Interviewer: What is the target, and where does the binder sit?

Designer: The target is a DUF4183 domain-containing protein from Paenibacillaceae, possibly just one domain of it. An antibody Fv sits on a surface made mostly of strands and loops. All structures and outcomes here are computed, not measured.

Interviewer: The target sequence is: MLPEVNRYFYLSPTDIQLNSPVTIPATQFTNDQGQPVTEFVTLGPSSYSSLFLNGILQKSSLSRISANALTLNAMGGTIYAGTSIILEIIHFSVIMDP

The starting antibody is: VH: QVQLQESGPGLVKPSETLSLTCTVSGFSVSSYSTHWVRQAPGKGLEWLGVIRIRGRTGYNTPFTSRLTISVDTSKNQFSLKLSSVTAADTAVYYCARKFFLALDHWGQGTLVTVSS VL: EIVLTQSPDFQSVTPKEKVTITCRASQSVFKLLHWYQQKPDQSPKLLIKHATELASGIPSRFSGSGSGTDFTLTINSLEAEDAATYYCQQVLLDETTFGQGTKLEIK

Modelled complex:
């Protein structure tokens, strides 16, 4: 198994009220190299994601991910301005070694 | 300059496999997602699927059993195969590049007619 | 699946007039909606990105507005070359969808 790790970084400019669903387009994120993101890598059967708010791992039920956007579900509460939002997507591939 | 061009046979018999190639210039197939969209005569646009960076595919649900999208990075080309075609698959087929979440460049389209 | 319903299906329009086309989504797509123009016998052309942002090279007479479920494309002073079919597209979901189209004809 060889992991492919993709990290996407966003700093919230405003308070986000989660009394209704909220979307953050992929193009508002930067990658590990500080470059603008054009799309997220898509989730597949051999992949999973982790969402961090100020470094704290969140339940997977908080979010949905598409290639174009991170959608935060209406789970209540507030994500305050200045919160670091990190999306990590890990994909595993099989390498056959003689 | 970004260009995409579809090519393939214009006539396909029912039950056979429709096969198309999208030849790309002005960008690397490994750097952008490329989508396939079709349009039956006089009808609207219908999304078929995508091939993403690193070769992962996504298909519109009705087509998952019949559709294959692939890439040849050495030729800078995408391919589409649609098996078991019927008259309902008669359409103009487009390939298009995704940039900033939108399909910013489209090929000219190629008409494929399914007729016995 | 997110269904996009455009209105009207067809409109006959006079040059220099203001034209408004709507797109309604079956659920919120936030601002993840694009507009395309397709002239007869041509490929679609990107017109508006993210509900409101003009694509490169698009004349300023075109504008987009809306968020959530209700979106509007406006042509402020119609030109004869704007006779085309217009499509909205949602890109919230990986299974993207298009509206059924709105055809504009002159006169």
């Amino acid at each position: 198994m060889l992991p492919e790790v993709n990290r996407y970084f966003y700093l919230s400019p405003t308070d986000i009220q989660l009394n209704s669903p909220v979307t953050i387009p992929a193009t508002q994120f930067t990658n590990d190299q500080g470059q603008p993101v054009t799309e997220f890598v898509t989730l597949g059967p051999s992949s999973y994601s982790s969402l961090f708010l100020n470094g704290i791992l969140q339940k997977s039920s908080l979010s949905r991910i598409s290639a174009n956007a991170l959608t935060l579900n209406a789970m209540g509460g507030t994500i305050y301005a200045g919160t670091s939002i990190i999306l990590e997507i890990i994909h595993f591939s099989v390498i056959m070694d003689p | 300059q970004v260009q995409l061009q579809e090519s393939g046979p214009g006539l396909v018999k029912p039950s056979e496999t429709l096969s198309l190639t999208c030849t790309v210039s002005g960008f690397s197939v490994s750097s952008y997602s490329t989508h396939w969209v079709r349009q039956a005569p006089g009808k609207g646009l219908e999304w078929l699927g995508v091939i993403r960076i690193r070769g992962r595919t996504g298909y519109n649900t009705p087509f998952t059993s019949r559709l294959t999208i692939s890439v040849d990075t050495s030729k800078n080309q995408f391919s589409l195969k649609l098996s078991s075609v019927t008259a309902a698959d008669t359409a103009v087929y487009y390939c298009a590049r995704k940039f900033f979440l939108a399909l910013d460049h489209w090929g000219q389209g190629t008409l494929v007619t399914v007729s016995s | 699946e997110i269904v996009l319903t455009q209105s009207p299906d067809f409109q006959s329009v006079t040059p220099k007039e203001k034209v408004t086309i709507t797109c309604r989504a079956s659920q919120s797509v936030f601002k993840l909606l694009h507009w395309y123009q397709q002239k007869p016998d041509q490929s679609p052309k990107l017109l508006i990105k993210h509900a409101t942002e003009l694509a490169s090279g698009i004349p300023s007479r075109f504008s987009g507005s809306g968020s959530g479920t209700d979106f509007t494309l406006t042509i402020n002073s119609l030109e004869a070359e704007d006779a085309a079919t217009y499509y909205c597209q949602q890109v919230l979901l990986d299974e993207t969808t298009f509206g059924q189209g709105t055809k504009l004809e002159i006169k």

Designer: HC and LC mark its heavy and light chains, each numbered sequentially. Every mutant is built from and compared with the reference, the best design so far.

Interviewer: What does LC L32F do?

Designer: LC Leu32, in CDR-L1, rests against target Pro25. With phenylalanine, predicted binding is essentially unchanged, so leucine stays. The ring also reaches target Thr23, Asn68 and Ala69, but LC Phe30 loses target Val22, perhaps offsetting the gain.

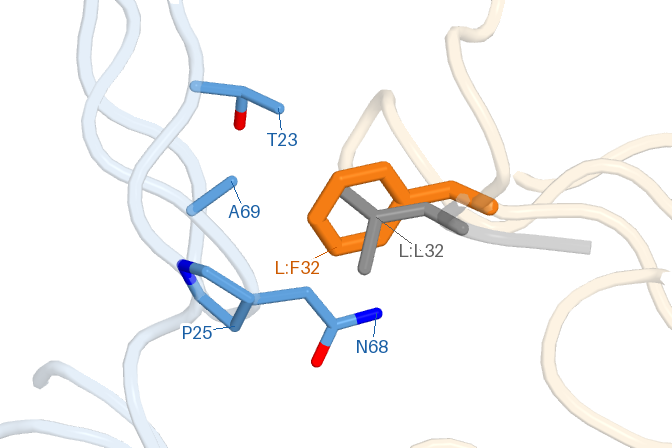
LC L32F is shown with the old side chain gray, the new one orange, and target Thr23, Pro25, Asn68 and Ala69 blue. Here and below, any dashes link polar atoms that lie close in one sampled model; the text counts only contacts that most of the models share.

Interviewer: And HC K98S?

Designer: HC Lys98, in CDR-H3, forms a salt bridge with target Glu39 and a hydrogen bond with Asn68. Serine is predicted to destabilize the complex greatly. No reliable pose emerges, but a short, neutral side chain probably cannot replace those bonds.

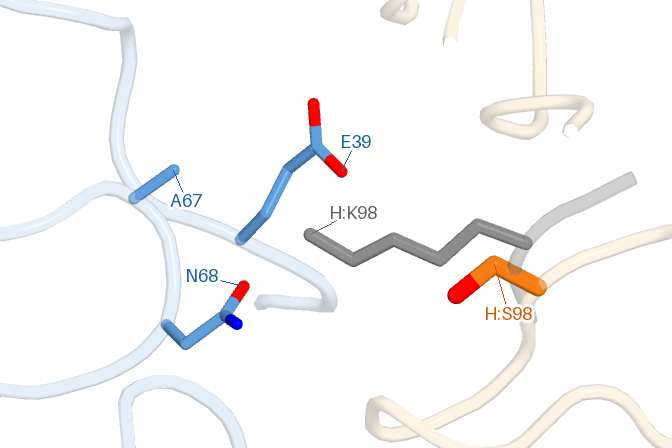
HC K98S is shown near target Glu39, Ala67 and Asn68.

Interviewer: What about HC K98S/LC F30P?

Designer: Besides that lysine, this replaces LC Phe30, which lies across target Pro21, Val22, Thr23 and Thr71. The mutant is expected to be a much weaker binder. Its placement is uncertain, and since K98S alone is so damaging, proline's share is unknown.

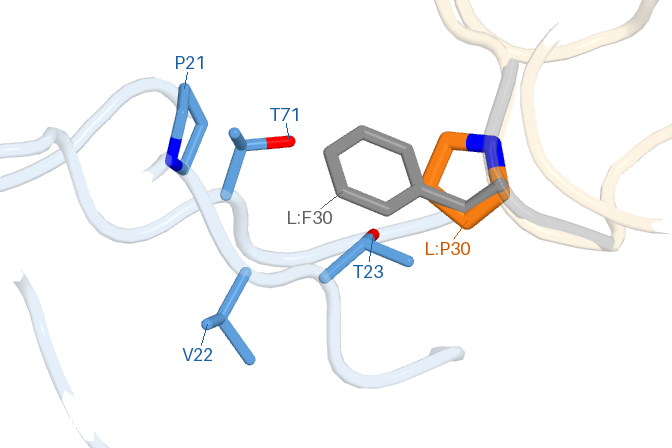
LC F30P is laid onto the reference pose beside target Pro21, Val22, Thr23 and Thr71.

Interviewer: How does HC R52K fare?

Designer: HC Arg52, in CDR-H2, leans on target Thr42. Predicted binding is sharply reduced, with no dependable pose. Lysine keeps the charge, so arginine's reach or flat guanidinium group may be what matters.

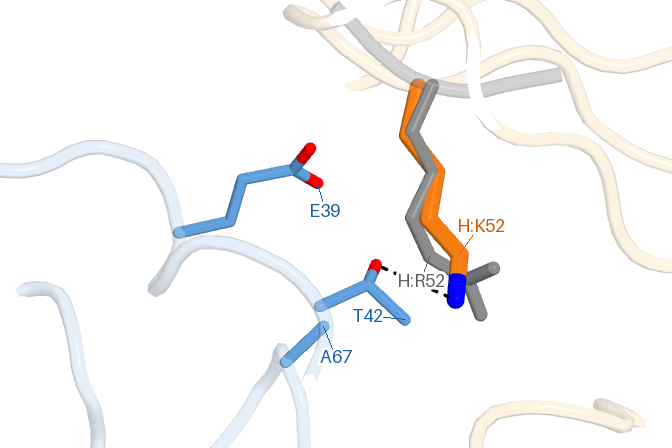
HC R52K is shown near target Glu39, Thr42 and Ala67.

Interviewer: And LC V91L?

Designer: LC Val91, in CDR-L3, hydrogen-bonds to target Asn68 through its backbone. Leucine is predicted to destabilize the complex severely. The antibody cannot be placed with confidence; possibly the extra bulk displaces the loop.

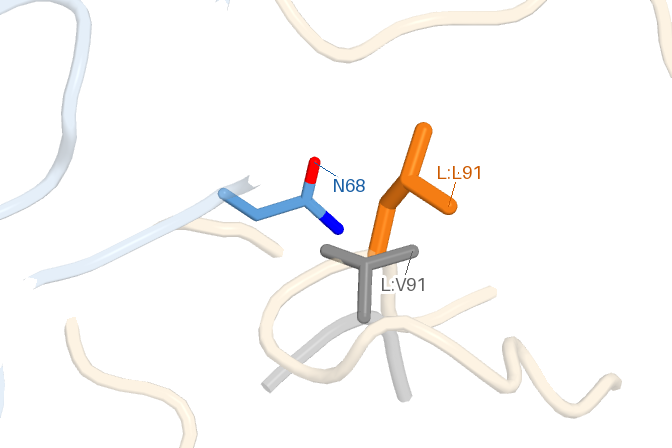
LC V91L is shown beside target Asn68.

Interviewer: What happens with HC R54K/LC L32F?

Designer: HC Arg54 lies against target Glu4 and forms a salt bridge with it, while LC Leu32 touches target Pro25. Predicted binding is improved, and this becomes the reference. Lysine retains the Glu4 contacts, and phenylalanine covers target Thr23, Pro25, Asn68 and Ala69. Since L32F alone is neutral, the lysine seems to contribute, though it may need the ring alongside it.

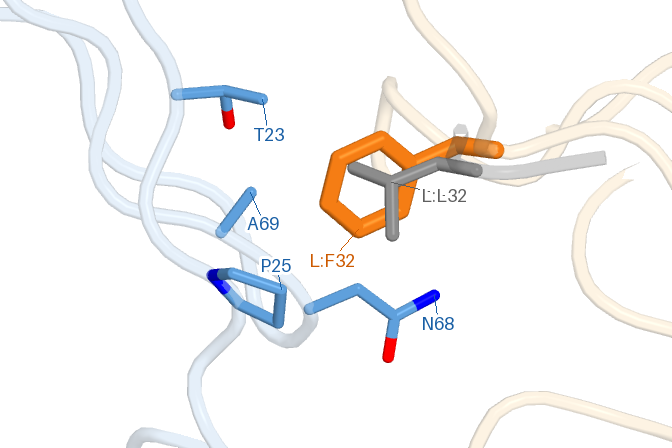
LC L32F is shown among target Thr23, Pro25, Asn68 and Ala69.

Interviewer: What about HC T34L?

Designer: HC Thr34, in CDR-H1, has no consistent contact with the target. Predicted binding is about the same, and threonine stays. Leucine makes no lasting contact either, which probably explains the indifference.

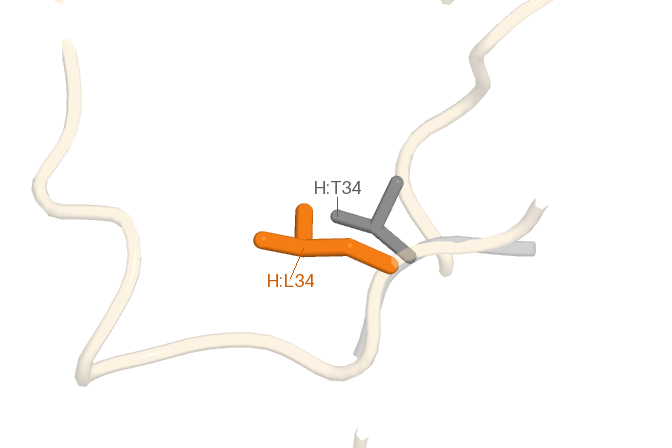
HC T34L is shown with no target residue close enough to draw.

Interviewer: And HC F100Q?

Designer: In the reference, HC Phe100 of CDR-H3 sits against target Thr27. The mutant is expected to be a stronger binder and is carried forward. Glutamine finds no regular partner on the target, so the contacts do not explain the gain.

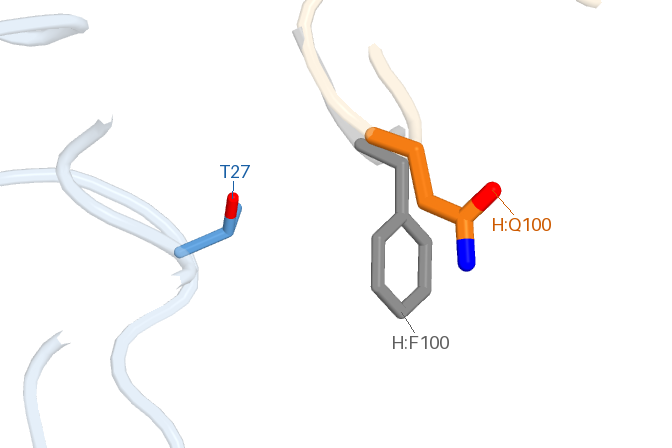
HC F100Q is shown near target Thr27.

Interviewer: What does LC L93D do?

Designer: LC Leu93, in CDR-L3, only grazes target Ser66. Aspartate is predicted to stabilize the complex and joins the reference. It forms a salt bridge with target Arg64, so the likely benefit is trading an underused hydrophobic group for a complementary charge.

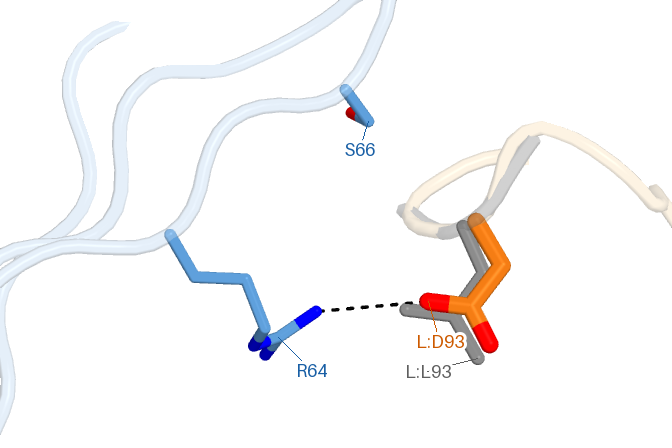
LC L93D is shown with target Arg64 and Ser66.

Interviewer: And next door, LC L92E?

Designer: The backbone of LC Leu92 hydrogen-bonds to target Ser66. Predicted binding is greatly reduced. Glutamate pairs with target Arg64, but the backbone bond disappears and LC Phe32 loses target Asn68. Reaching for an arginine that LC Asp93 already serves may distort the loop.

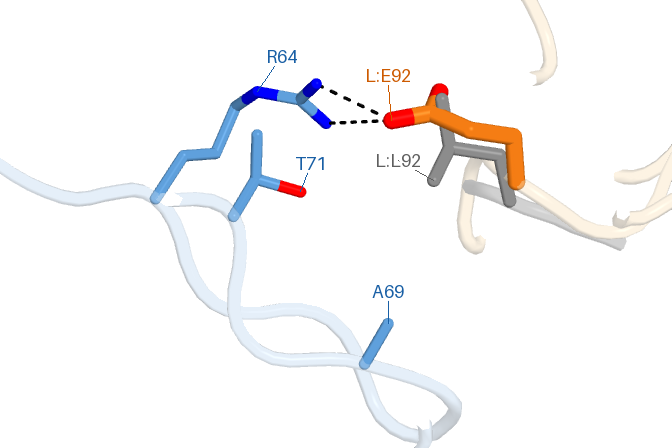
LC L92E is shown with target Arg64, Ala69 and Thr71.

Interviewer: How does LC V91N fare?

Designer: LC Val91 contributes its backbone bond to target Asn68. Predicted binding is effectively unchanged, so valine remains. Asparagine preserves that bond. Given the earlier leucine result, this position may be more sensitive to bulk than to polarity.

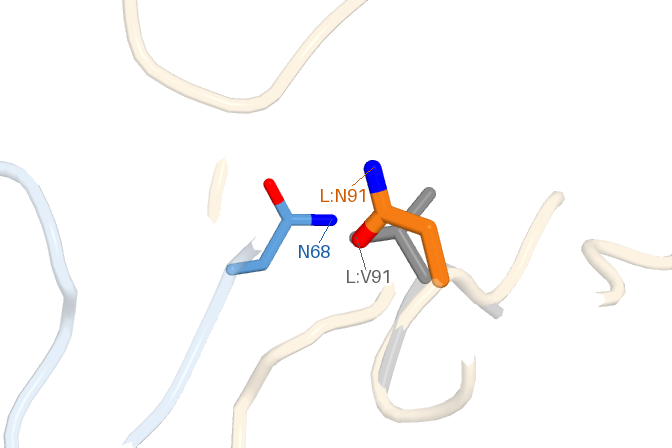
LC V91N is shown beside target Asn68.

Interviewer: What about LC F30Q?

Designer: LC Phe30 covers target Pro21, Val22, Thr23 and Thr71. This mutant is expected to be a weaker binder. Glutamine offers a hydrogen bond to Thr23, apparently too little to repay the loss of the ring's broad packing.

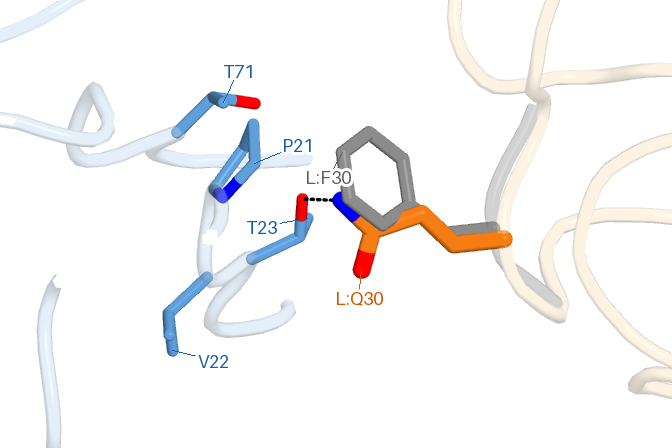
LC F30Q is shown against target Pro21, Val22, Thr23 and Thr71.

Interviewer: And LC F32S?

Designer: LC Phe32 nestles among target Thr23, Pro25, Asn68 and Ala69. Serine is predicted to destabilize the complex greatly. It holds no persistent contact, presumably being too small to fill the space.

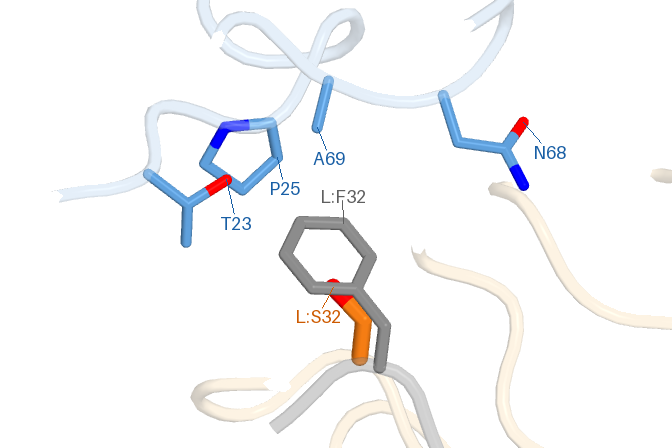
LC F32S is shown among target Thr23, Pro25, Asn68 and Ala69.

Interviewer: What about LC F32I?

Designer: It replaces the same ring on the same patch, and predicted binding is reduced, though less than with serine. Isoleucine merely brushes target Thr23 and Ala69. Since leucine matches phenylalanine in the starting design, hydrophobicity alone seems insufficient, and branching near the backbone may fit poorly.

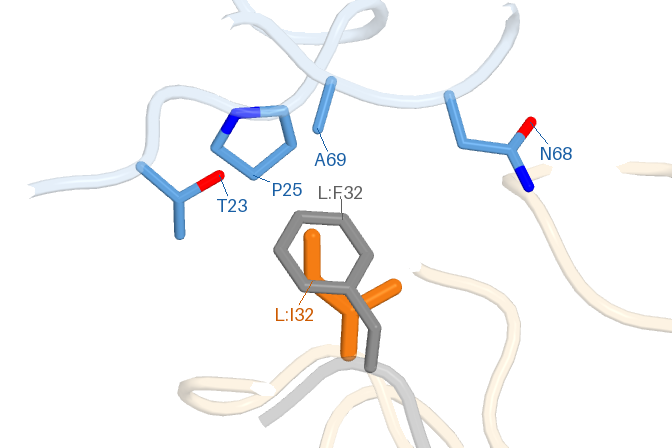
LC F32I is shown among target Thr23, Pro25, Asn68 and Ala69.

Interviewer: What happens with HC R52G/LC D94R?

Designer: In this reference, HC Arg52 touches target Thr42 and also forms a salt bridge with Glu39. LC Asp94 rests on target Ser66 and hydrogen-bonds to the Ala67 backbone. A far weaker binder is expected. Glycine hardly reaches Glu39 or Thr42, and the new arginine bonds to the backbone of target Leu43 instead. HC Arg56 picks up target Thr42, while HC Lys54 loses its salt bridge to target Glu4 and a hydrogen bond to Asn6. The interface seems to shift, and neither mutation can be blamed alone.

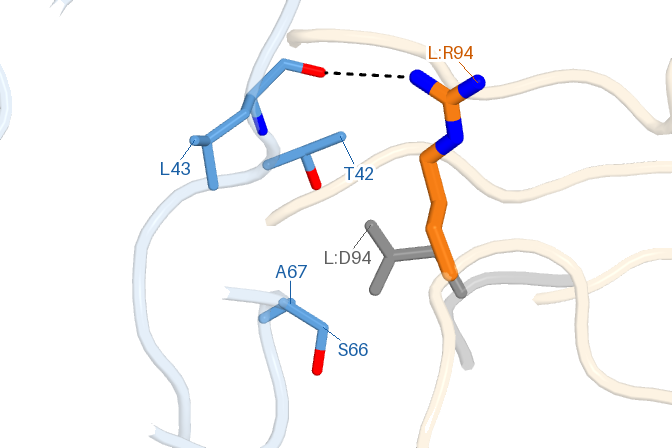
LC D94R is shown with target Thr42, Leu43, Ser66 and Ala67.

Interviewer: And HC S33L?

Designer: HC Ser33, in CDR-H1, hydrogen-bonds to target Glu39. Predicted binding is reduced. Leucine presses against Glu39, and HC Lys54 loses its bond to target Asn6. Covering a carboxylate while removing one of its polar partners is probably costly.

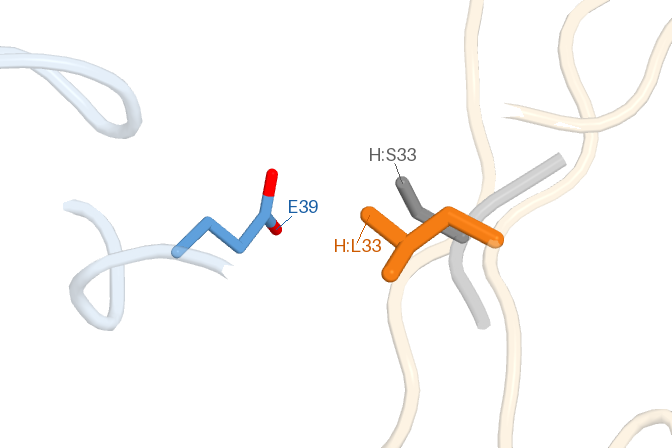
HC S33L is shown beside target Glu39.

Interviewer: How does HC K98R/LC F30V fare?

Designer: HC Lys98 bonds to target Glu39 and Asn68, and LC Phe30 spans target Pro21 to Thr23 plus Thr71. The pair is predicted to destabilize the complex severely. Arginine keeps both bonds and adds one to the backbone of target Thr38, but valine only skims target Thr23, and HC Leu101 loses target Thr27. Lost packing may outweigh the added bond, though the two effects cannot be separated.

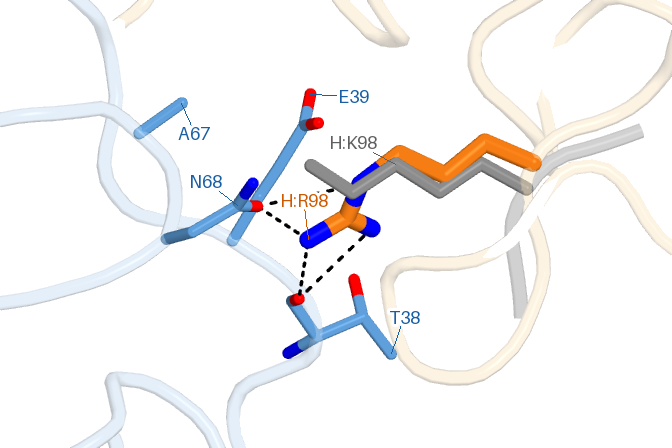
HC K98R is shown with target Thr38, Glu39, Ala67 and Asn68.

Interviewer: Which design comes out best?

Designer: The one carrying HC R54K/F100Q and LC L32F/L93D. Its interface is modelled with confidence, and it is expected to be a much stronger binder than the start.

Its sequence is: VH: QVQLQESGPGLVKPSETLSLTCTVSGFSVSSYSTHWVRQAPGKGLEWLGVIRIKGRTGYNTPFTSRLTISVDTSKNQFSLKLSSVTAADTAVYYCARKFQLALDHWGQGTLVTVSS VL: EIVLTQSPDFQSVTPKEKVTITCRASQSVFKFLHWYQQKPDQSPKLLIKHATELASGIPSRFSGSGSGTDFTLTINSLEAEDAATYYCQQVLDDETTFGQGTKLEIK

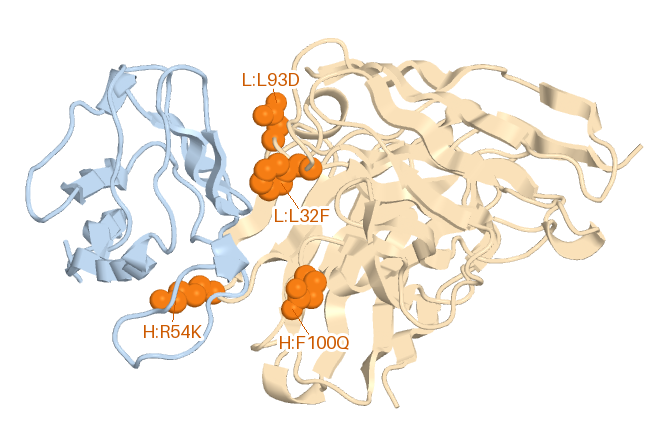
The final complex is shown with the target pale blue, the binder pale orange, and side chains that differ from the start as orange spheres.

Interviewer: So what does this target want from a binder?

Designer: The predictions favor polar and positive partners around target Glu39: a small hydrogen-bonding side chain at HC Ser33, and the charges of HC Arg52 and Lys98. HC Lys54 and Arg56 meet target Glu4, while HC Leu101 lies against target Thr27 and Asn68. Glutamine is preferred to phenylalanine at HC position 100, for reasons that remain unclear.

On the light chain, they favor broad aromatic packing from LC Phe30 and Phe32 around target Thr23, and a negative charge at LC Asp93 facing target Arg64. LC Val91, Leu92 and Asp94 hold target Ser66 to Asn68 through hydrogen bonds involving the backbone.

They argue against replacing those rings with polar or beta-branched residues, and against leucine at HC 33 or LC 91, lysine at HC 52, serine at HC 98 and glutamate at LC 92. In these models, a new hydrogen bond or salt bridge does not make up for losing well-fitted contacts.